The target was the RNA polymerase sigma factor SigY from Paenibacillaceae, or possibly one domain of it.

Target sequence: MDEQELIRKAQRGDAESLAQLLRQHYAFVRSYMLKATLNDQLAADLTQDAVLKAMERIRLYNGQSRFSSWLITIATRLFLDHLRRSKRERLWRDQEQRRMRWSAVSRGDVWPEALDALDALDEDMRIPVILKHYYGYTYEEIGAMLQLAAGTVKSRVHYGLQQVRKELADDEQ

Its site was a largely helical surface with a nonpolar centre and charged edges, met by two helices of a 68-residue minibinder.

Starting binder: EEEEDEEEESEEKIKKKIKEYRKKFKELYEQAKEAKEEGGDDDEENEKIEKMLVPSMDRLLLDFLDSL

Here is the predicted structure of the unmutated complex.
């Protein structure tokens, strides 16, 4: 069934069409969340949140962007909200990022060198870099997703890629 | 008229299923949390619990979508 037809049926309350639509995008969102969070459990948690929020908000999708872009926007904003809360919590807790490297490698979603380079980036650079160079969004599209000026996005991508190149060059010694 | 009533009834059914799913997901997460507390600070046991938890979370969501 055509994706646009699934969307129209889902917006009219057809549960089967809604499920099929979201199931078609599940792997895409799940893989994005893993790259953005570098935390397999958090990625699974945020993916289910994103899918459920999309189900609740399906009637708000207006077709001005691709459905995948709309879904990624939901997922990204959920992750940014989580980061705001977890920064306060991390002042009192141990960090957990070391446990997640093997999960990403064992799933085949990223290469070990790419994982290390992405881990070196702050989230405010990592997300734009992933969206631009892995998923091919424009700076304007990413700006709309992140509620940032396109120039800010371009700057973050530029400096983020510079850092990635530095990390990969250092490893070649 | 009939189409409008059908749409409203379908939306309420989806909302109810979402509520039931959220309950199951919370239960899964709490079960993993309880298992970690019983295991204490055993890093090997905690890694084992986490390795089982994430596939269970993914399966629960996919099963939910298939149930609609």

At the start, binder I18, L61, F64 and L65 covered the patch around target V51, L52 and M55. Around it, binder E11, D58 and D66 paired with target R59, R30 and R23, respectively. All structures and binding outcomes here were computational predictions, and none came from an assay. Each step edited the parent, meaning the best binder so far, and was compared with it.

Step 1 combined Y21H and F25L in the binder's first helix, and predicted affinity increased. H21 kept the tyrosine's contact with target L52 and added a hydrogen bond to target Q48. The smaller L25 still lay against Q48 but left target D45, which gained a hydrogen bond from binder Y29. Less bulk may have let these polar groups meet, though neither edit was tried alone. Both were carried forward.

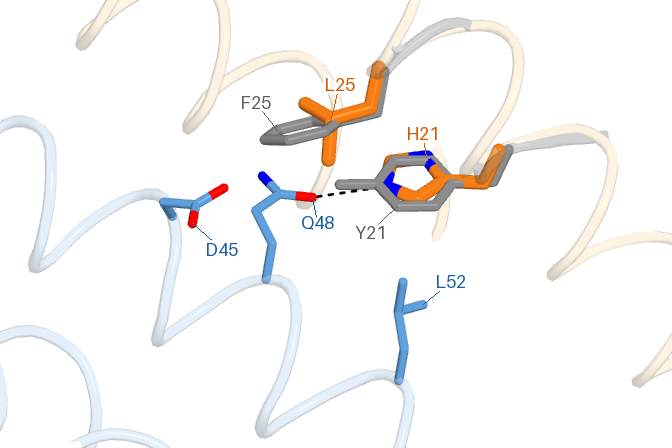
Y21H and F25L beside target D45, Q48 and L52, with old side chains gray, new ones orange and target residues blue. The close-ups each come from a single predicted structure, whose polar contacts are dashed; the text counts only contacts that most of the models share.

Step 2 tried E11F, also in the first helix, and computed binding went down sharply. The glutamate's salt bridge to target R59 disappeared, and the ring settled against target L18 and M55. In this setting, the new nonpolar contacts apparently did not repay the loss. The parent was kept.

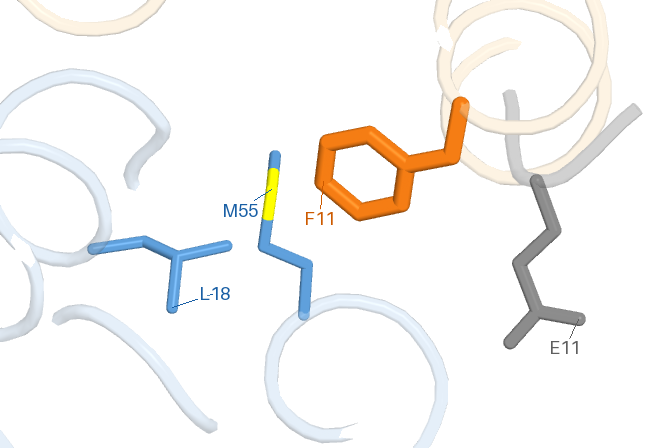
E11F with target L18 and M55, the old binder overlaid on the new pose.

With V54P in step 3, the modelled interface deteriorated badly. The second-helix valine had rested on target D40 and Q41, whereas the variant could not be placed reliably. Proline lacks the backbone hydrogen that helical bonding requires, so it may have distorted this helix.

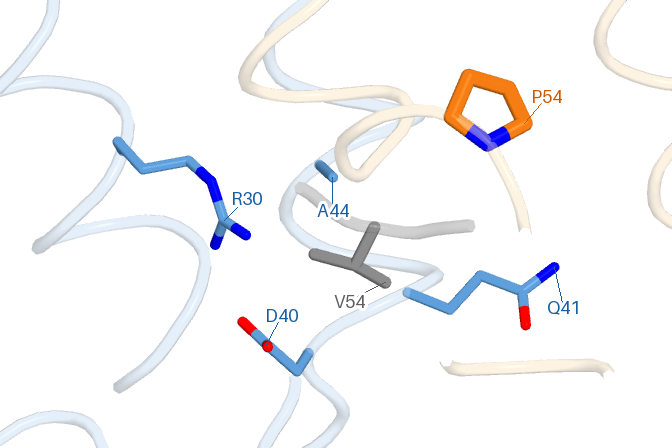
V54P overlaid on the parent's pose, near target R30, D40, Q41 and A44.

Step 4 made M57Q in the second helix, and predicted affinity decreased. Glutamine preserved the contact with target A44 and the backbone hydrogen bond to target Q48, but traded packing against target D45 for a hydrogen bond. That bond probably did not cover the cost of taking an amide out of water.

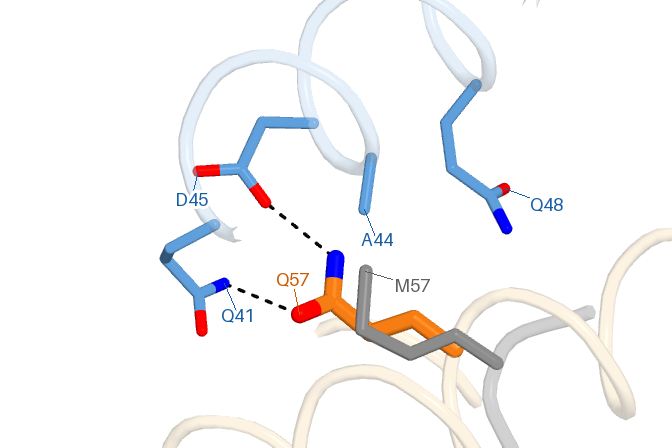
M57Q among target Q41, A44, D45 and Q48.

Step 5 paired E11F with Y29K, and computed binding went up. Binder K29 formed a salt bridge with target D45 where the tyrosine had made a hydrogen bond. This time binder F11 lay against target Q11, R12, G13, I58 and R59, while binder E8 took over the salt bridge to R59. Since E11F alone had done poorly, Y29K made the difference between the two variants, but whether the lysine needed the phenylalanine was not tested. Both edits entered the parent.

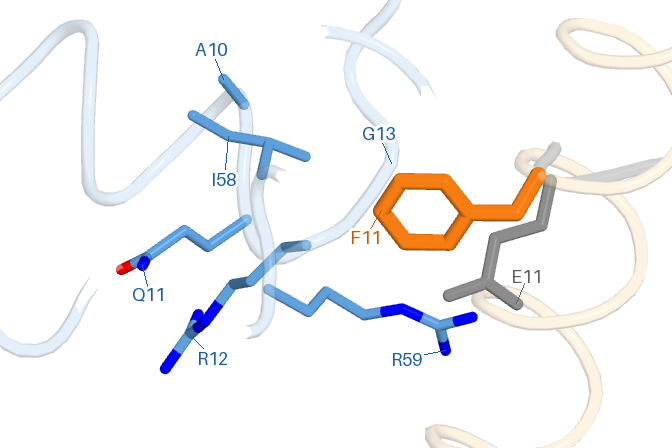
E11F beside target A10, Q11, R12, G13, I58 and R59.

In step 6, L68I at the binder's C-terminus left predicted affinity about the same. Both isomers touched target A15 and A19, suggesting that branching mattered little there. A salt bridge the parent made between binder D58 and target R107 was lost without evident cost. The edit was not kept.

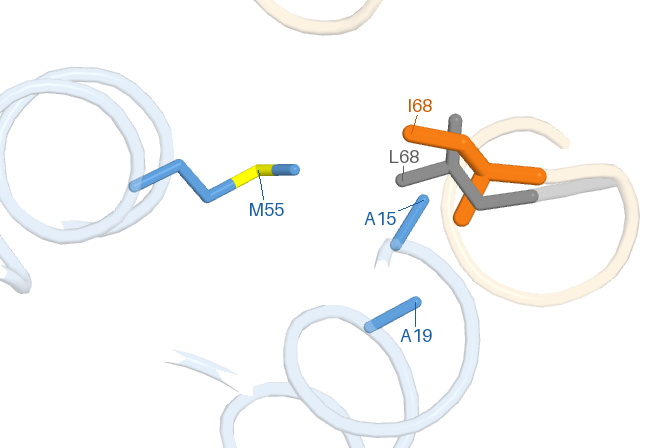
L68I near target A15, A19 and M55.

Step 7 introduced E47W and M57N into the second helix, and the modelled interface deteriorated. Neither residue at binder position 47 held a lasting target contact. Binder N57, like the earlier glutamine, hydrogen-bonded to target D45, but it gave up packing on both A44 and D45. Binder V54 also lost target D40. This fitted a preference for a nonpolar side chain at 57, although the tryptophan could have contributed.

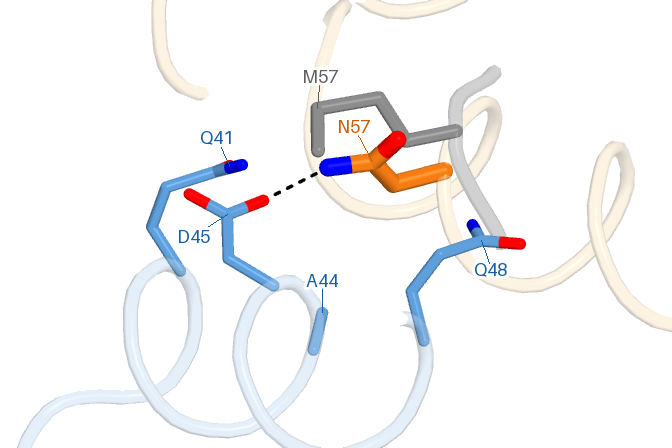
M57N with target Q41, A44, D45 and Q48.

S10Q and D58I came together in step 8, and predicted affinity decreased steeply. No dependable pose emerged. In the parent, binder S10 touched target G13, while binder D58 hydrogen-bonded to target Y26 and paired with target R30 and R107. Isoleucine can make none of those polar bonds, which offered a likely explanation, though the two edits were not separated.

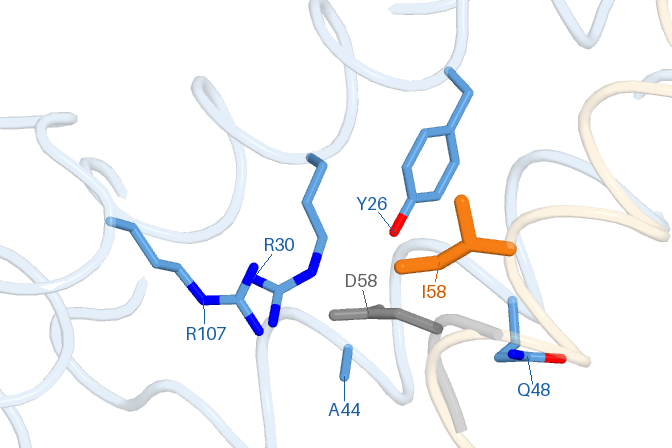
D58I overlaid on the parent's pose, with target Y26, R30, A44, Q48 and R107.

Step 9 applied F11E and K29N, and computed binding went down by a wide margin. Binder E11 reclaimed target R59 from binder E8 but lacked the ring's broad contact around target G13. Binder N29, short and neutral, no longer engaged target D45, and binder I18 lost target L52. Losses at either edited position could have been responsible.

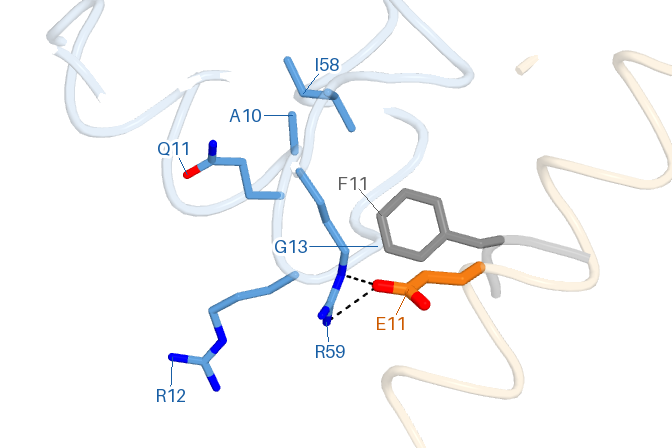
F11E beside target A10, Q11, R12, G13, I58 and R59.

After L61Y and L68M in step 10, the modelled interface deteriorated. Binder Y61 met target Y26, Q48 and V51 just as leucine had, and binder M68 added target M55 to its neighbours. However, binder L65 lost target L22 and V51, and binder R22 came near the like-charged target K53. The larger side chains may have disturbed the fit of the nonpolar centre.

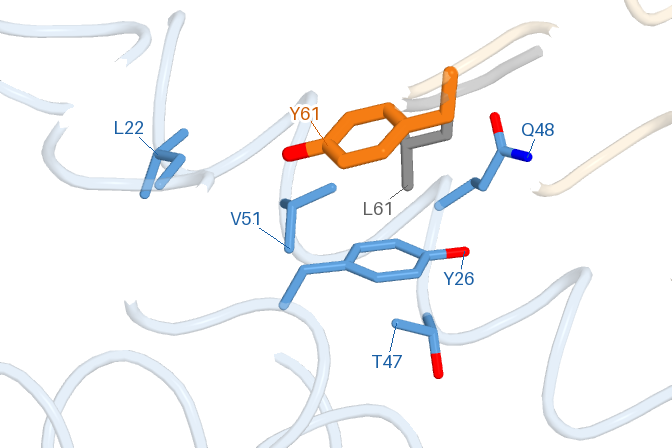
L61Y among target L22, Y26, T47, Q48 and V51.

Step 11 made G39A in the first helix, and predicted affinity increased. Neither residue had a persistent target contact, so the contacts did not explain the gain. Alanine favours helices more than glycine does and may have steadied the binder's fold. This variant became the parent.

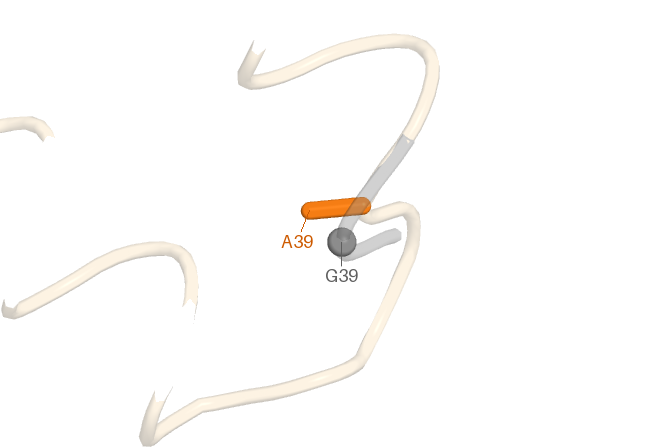
G39A, with no target residue near enough to draw.

With D66E in step 12, computed binding was essentially unchanged. Near the end of the second helix, the longer acid lay against target R23 instead of forming a salt bridge with it. That arginine gained a backbone hydrogen bond with binder L65 and lost contact with binder L62. The exchanges may have cancelled, and the parent kept D66.

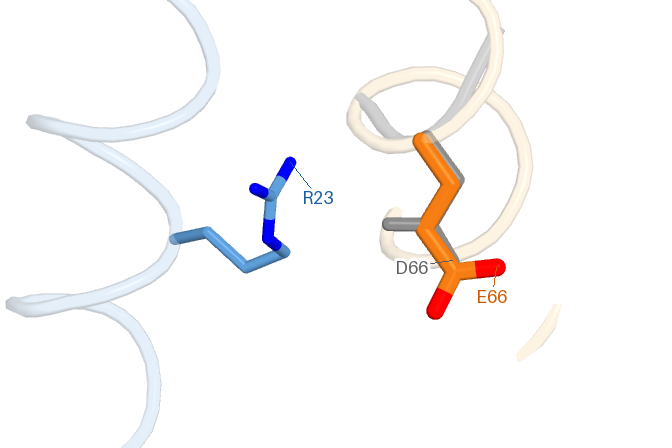
D66E next to target R23.

Step 13 tried V54P on the current parent, and computed binding went down. Proline did not maintain the valine's contacts with target D40 and Q41. Binder M57 also came away from target D45, and binder R22 lost a salt bridge to target D49, suggesting a disturbance beyond the edited residue.

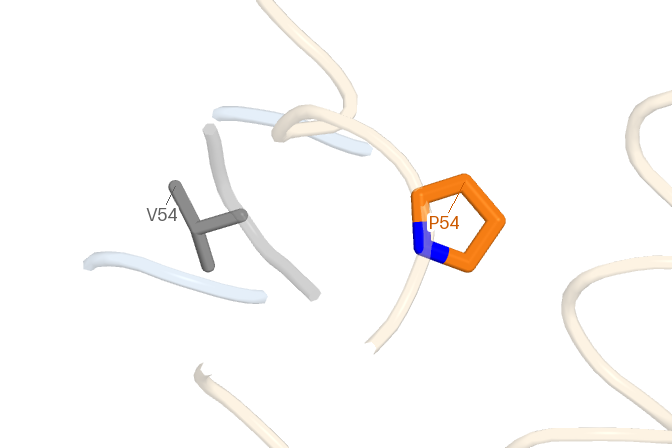
V54P with the old binder overlaid on the new pose and no target residue within drawing range.

Step 14 shortened an acid in each helix with E6D and E50D, and the modelled interface held about level. Binder position 6 had no regular target partner before or after, and binder D50 only grazed target Q41. Keeping the charge at such peripheral positions plausibly changed little. Neither edit was retained.

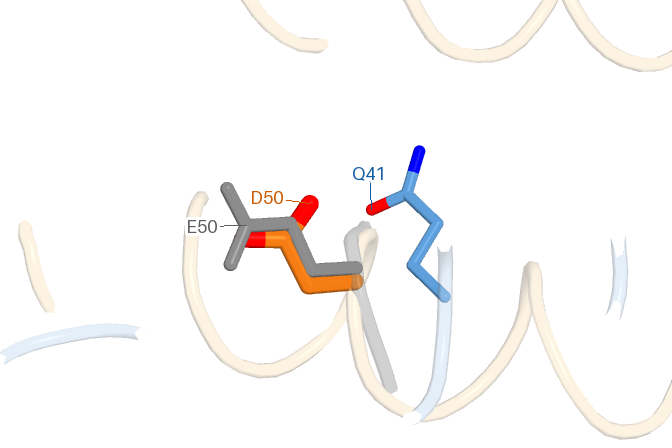
E50D near target Q41.

Step 15 joined I14L to V54P, and predicted affinity decreased greatly. Binder I14 had packed against target A15 and L18, whereas leucine only brushed target L18 and M55. The proline again lost the valine's contacts, and binder L65 separated from target L22 and V51. Its earlier results made the proline the likelier cause.

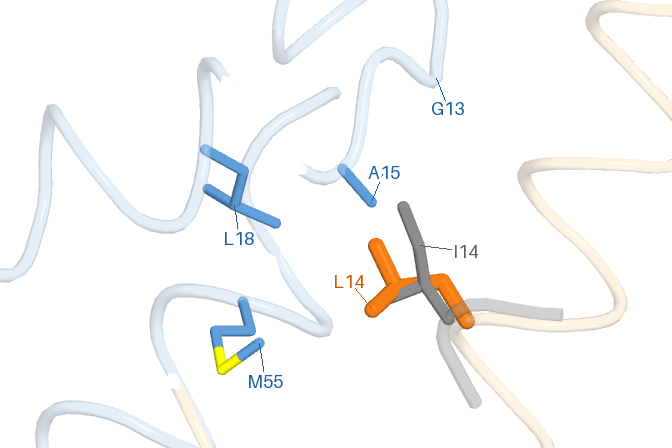
I14L with target G13, A15, L18 and M55.

Step 16 made I14L alone, and computed binding stayed roughly where it was. Leucine again made only glancing contact with target L18 and M55, while binder L65 gained contact with M55. This tolerance pointed to V54P as the main liability in step 15. The parent retained I14.

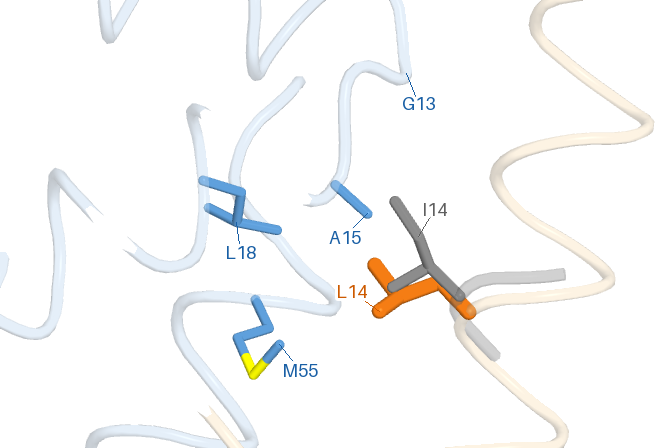
I14L as a single edit, beside target G13, A15, L18 and M55.

In step 17, M52A accompanied V54P in the second helix, and the modelled interface deteriorated severely. Binder position 52 had no stable target contact in either form. The packing on target D40 and Q41 vanished again, as did the salt bridge from binder K29 to target D45. Proline probably drove much of the decline, though a contribution from M52A could not be excluded.

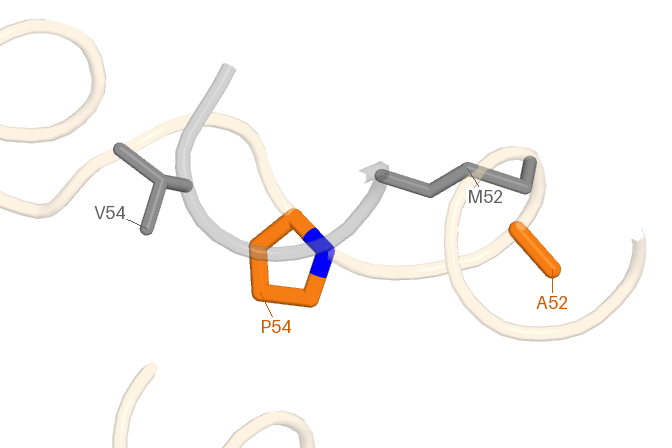
V54P and M52A with the old binder overlaid on the new pose and no target residue close enough to show.

The best design was the one from step 11, carrying E11F, Y21H, F25L, Y29K and G39A. Its predicted affinity was far higher than that of the starting binder, and its interface was modelled with confidence.

Final binder: EEEEDEEEESFEKIKKKIKEHRKKLKELKEQAKEAKEEAGDDDEENEKIEKMLVPSMDRLLLDFLDSL

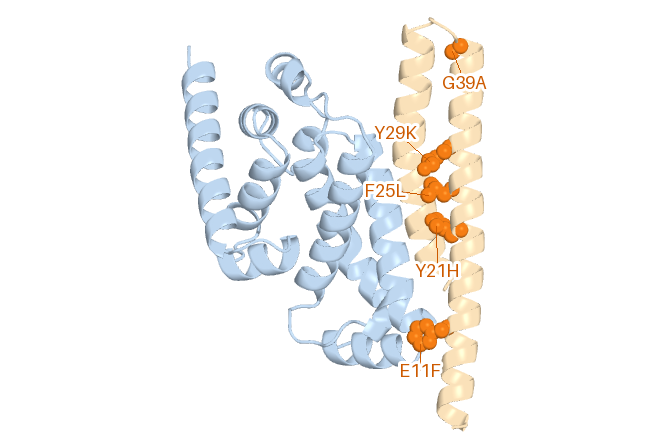
The whole final complex, with the target pale blue, the binder pale orange and side chains that differ from the start as orange spheres.

Against this target, the predictions favoured a nonpolar centre, with binder I18 and F64 on target L52 and M55, and binder L61 and L65 around target V51. They preferred valine at binder position 54, against target D40 and Q41, and methionine over a polar amide at 57. Complementary charges lined the edges: binder E8 with target R59, binder R22 with target D49 and E56, binder K29 with target D45, and binder D58 with target R30 and R107.

In the binder's first helix, the favoured residues came as pairs: H21 with L25 beside target Q48, and the aromatic F11 near target G13 when K29 was also present. Helix-friendly alanine was preferred at binder position 39, away from the interface, and conservative swaps at 6, 14, 50, 66 and 68 made little difference. The predictions argued most consistently against proline at 54. With less certainty, because those edits had partners, they also argued against removing the charge at 29 or 58 and adding bulk at 61.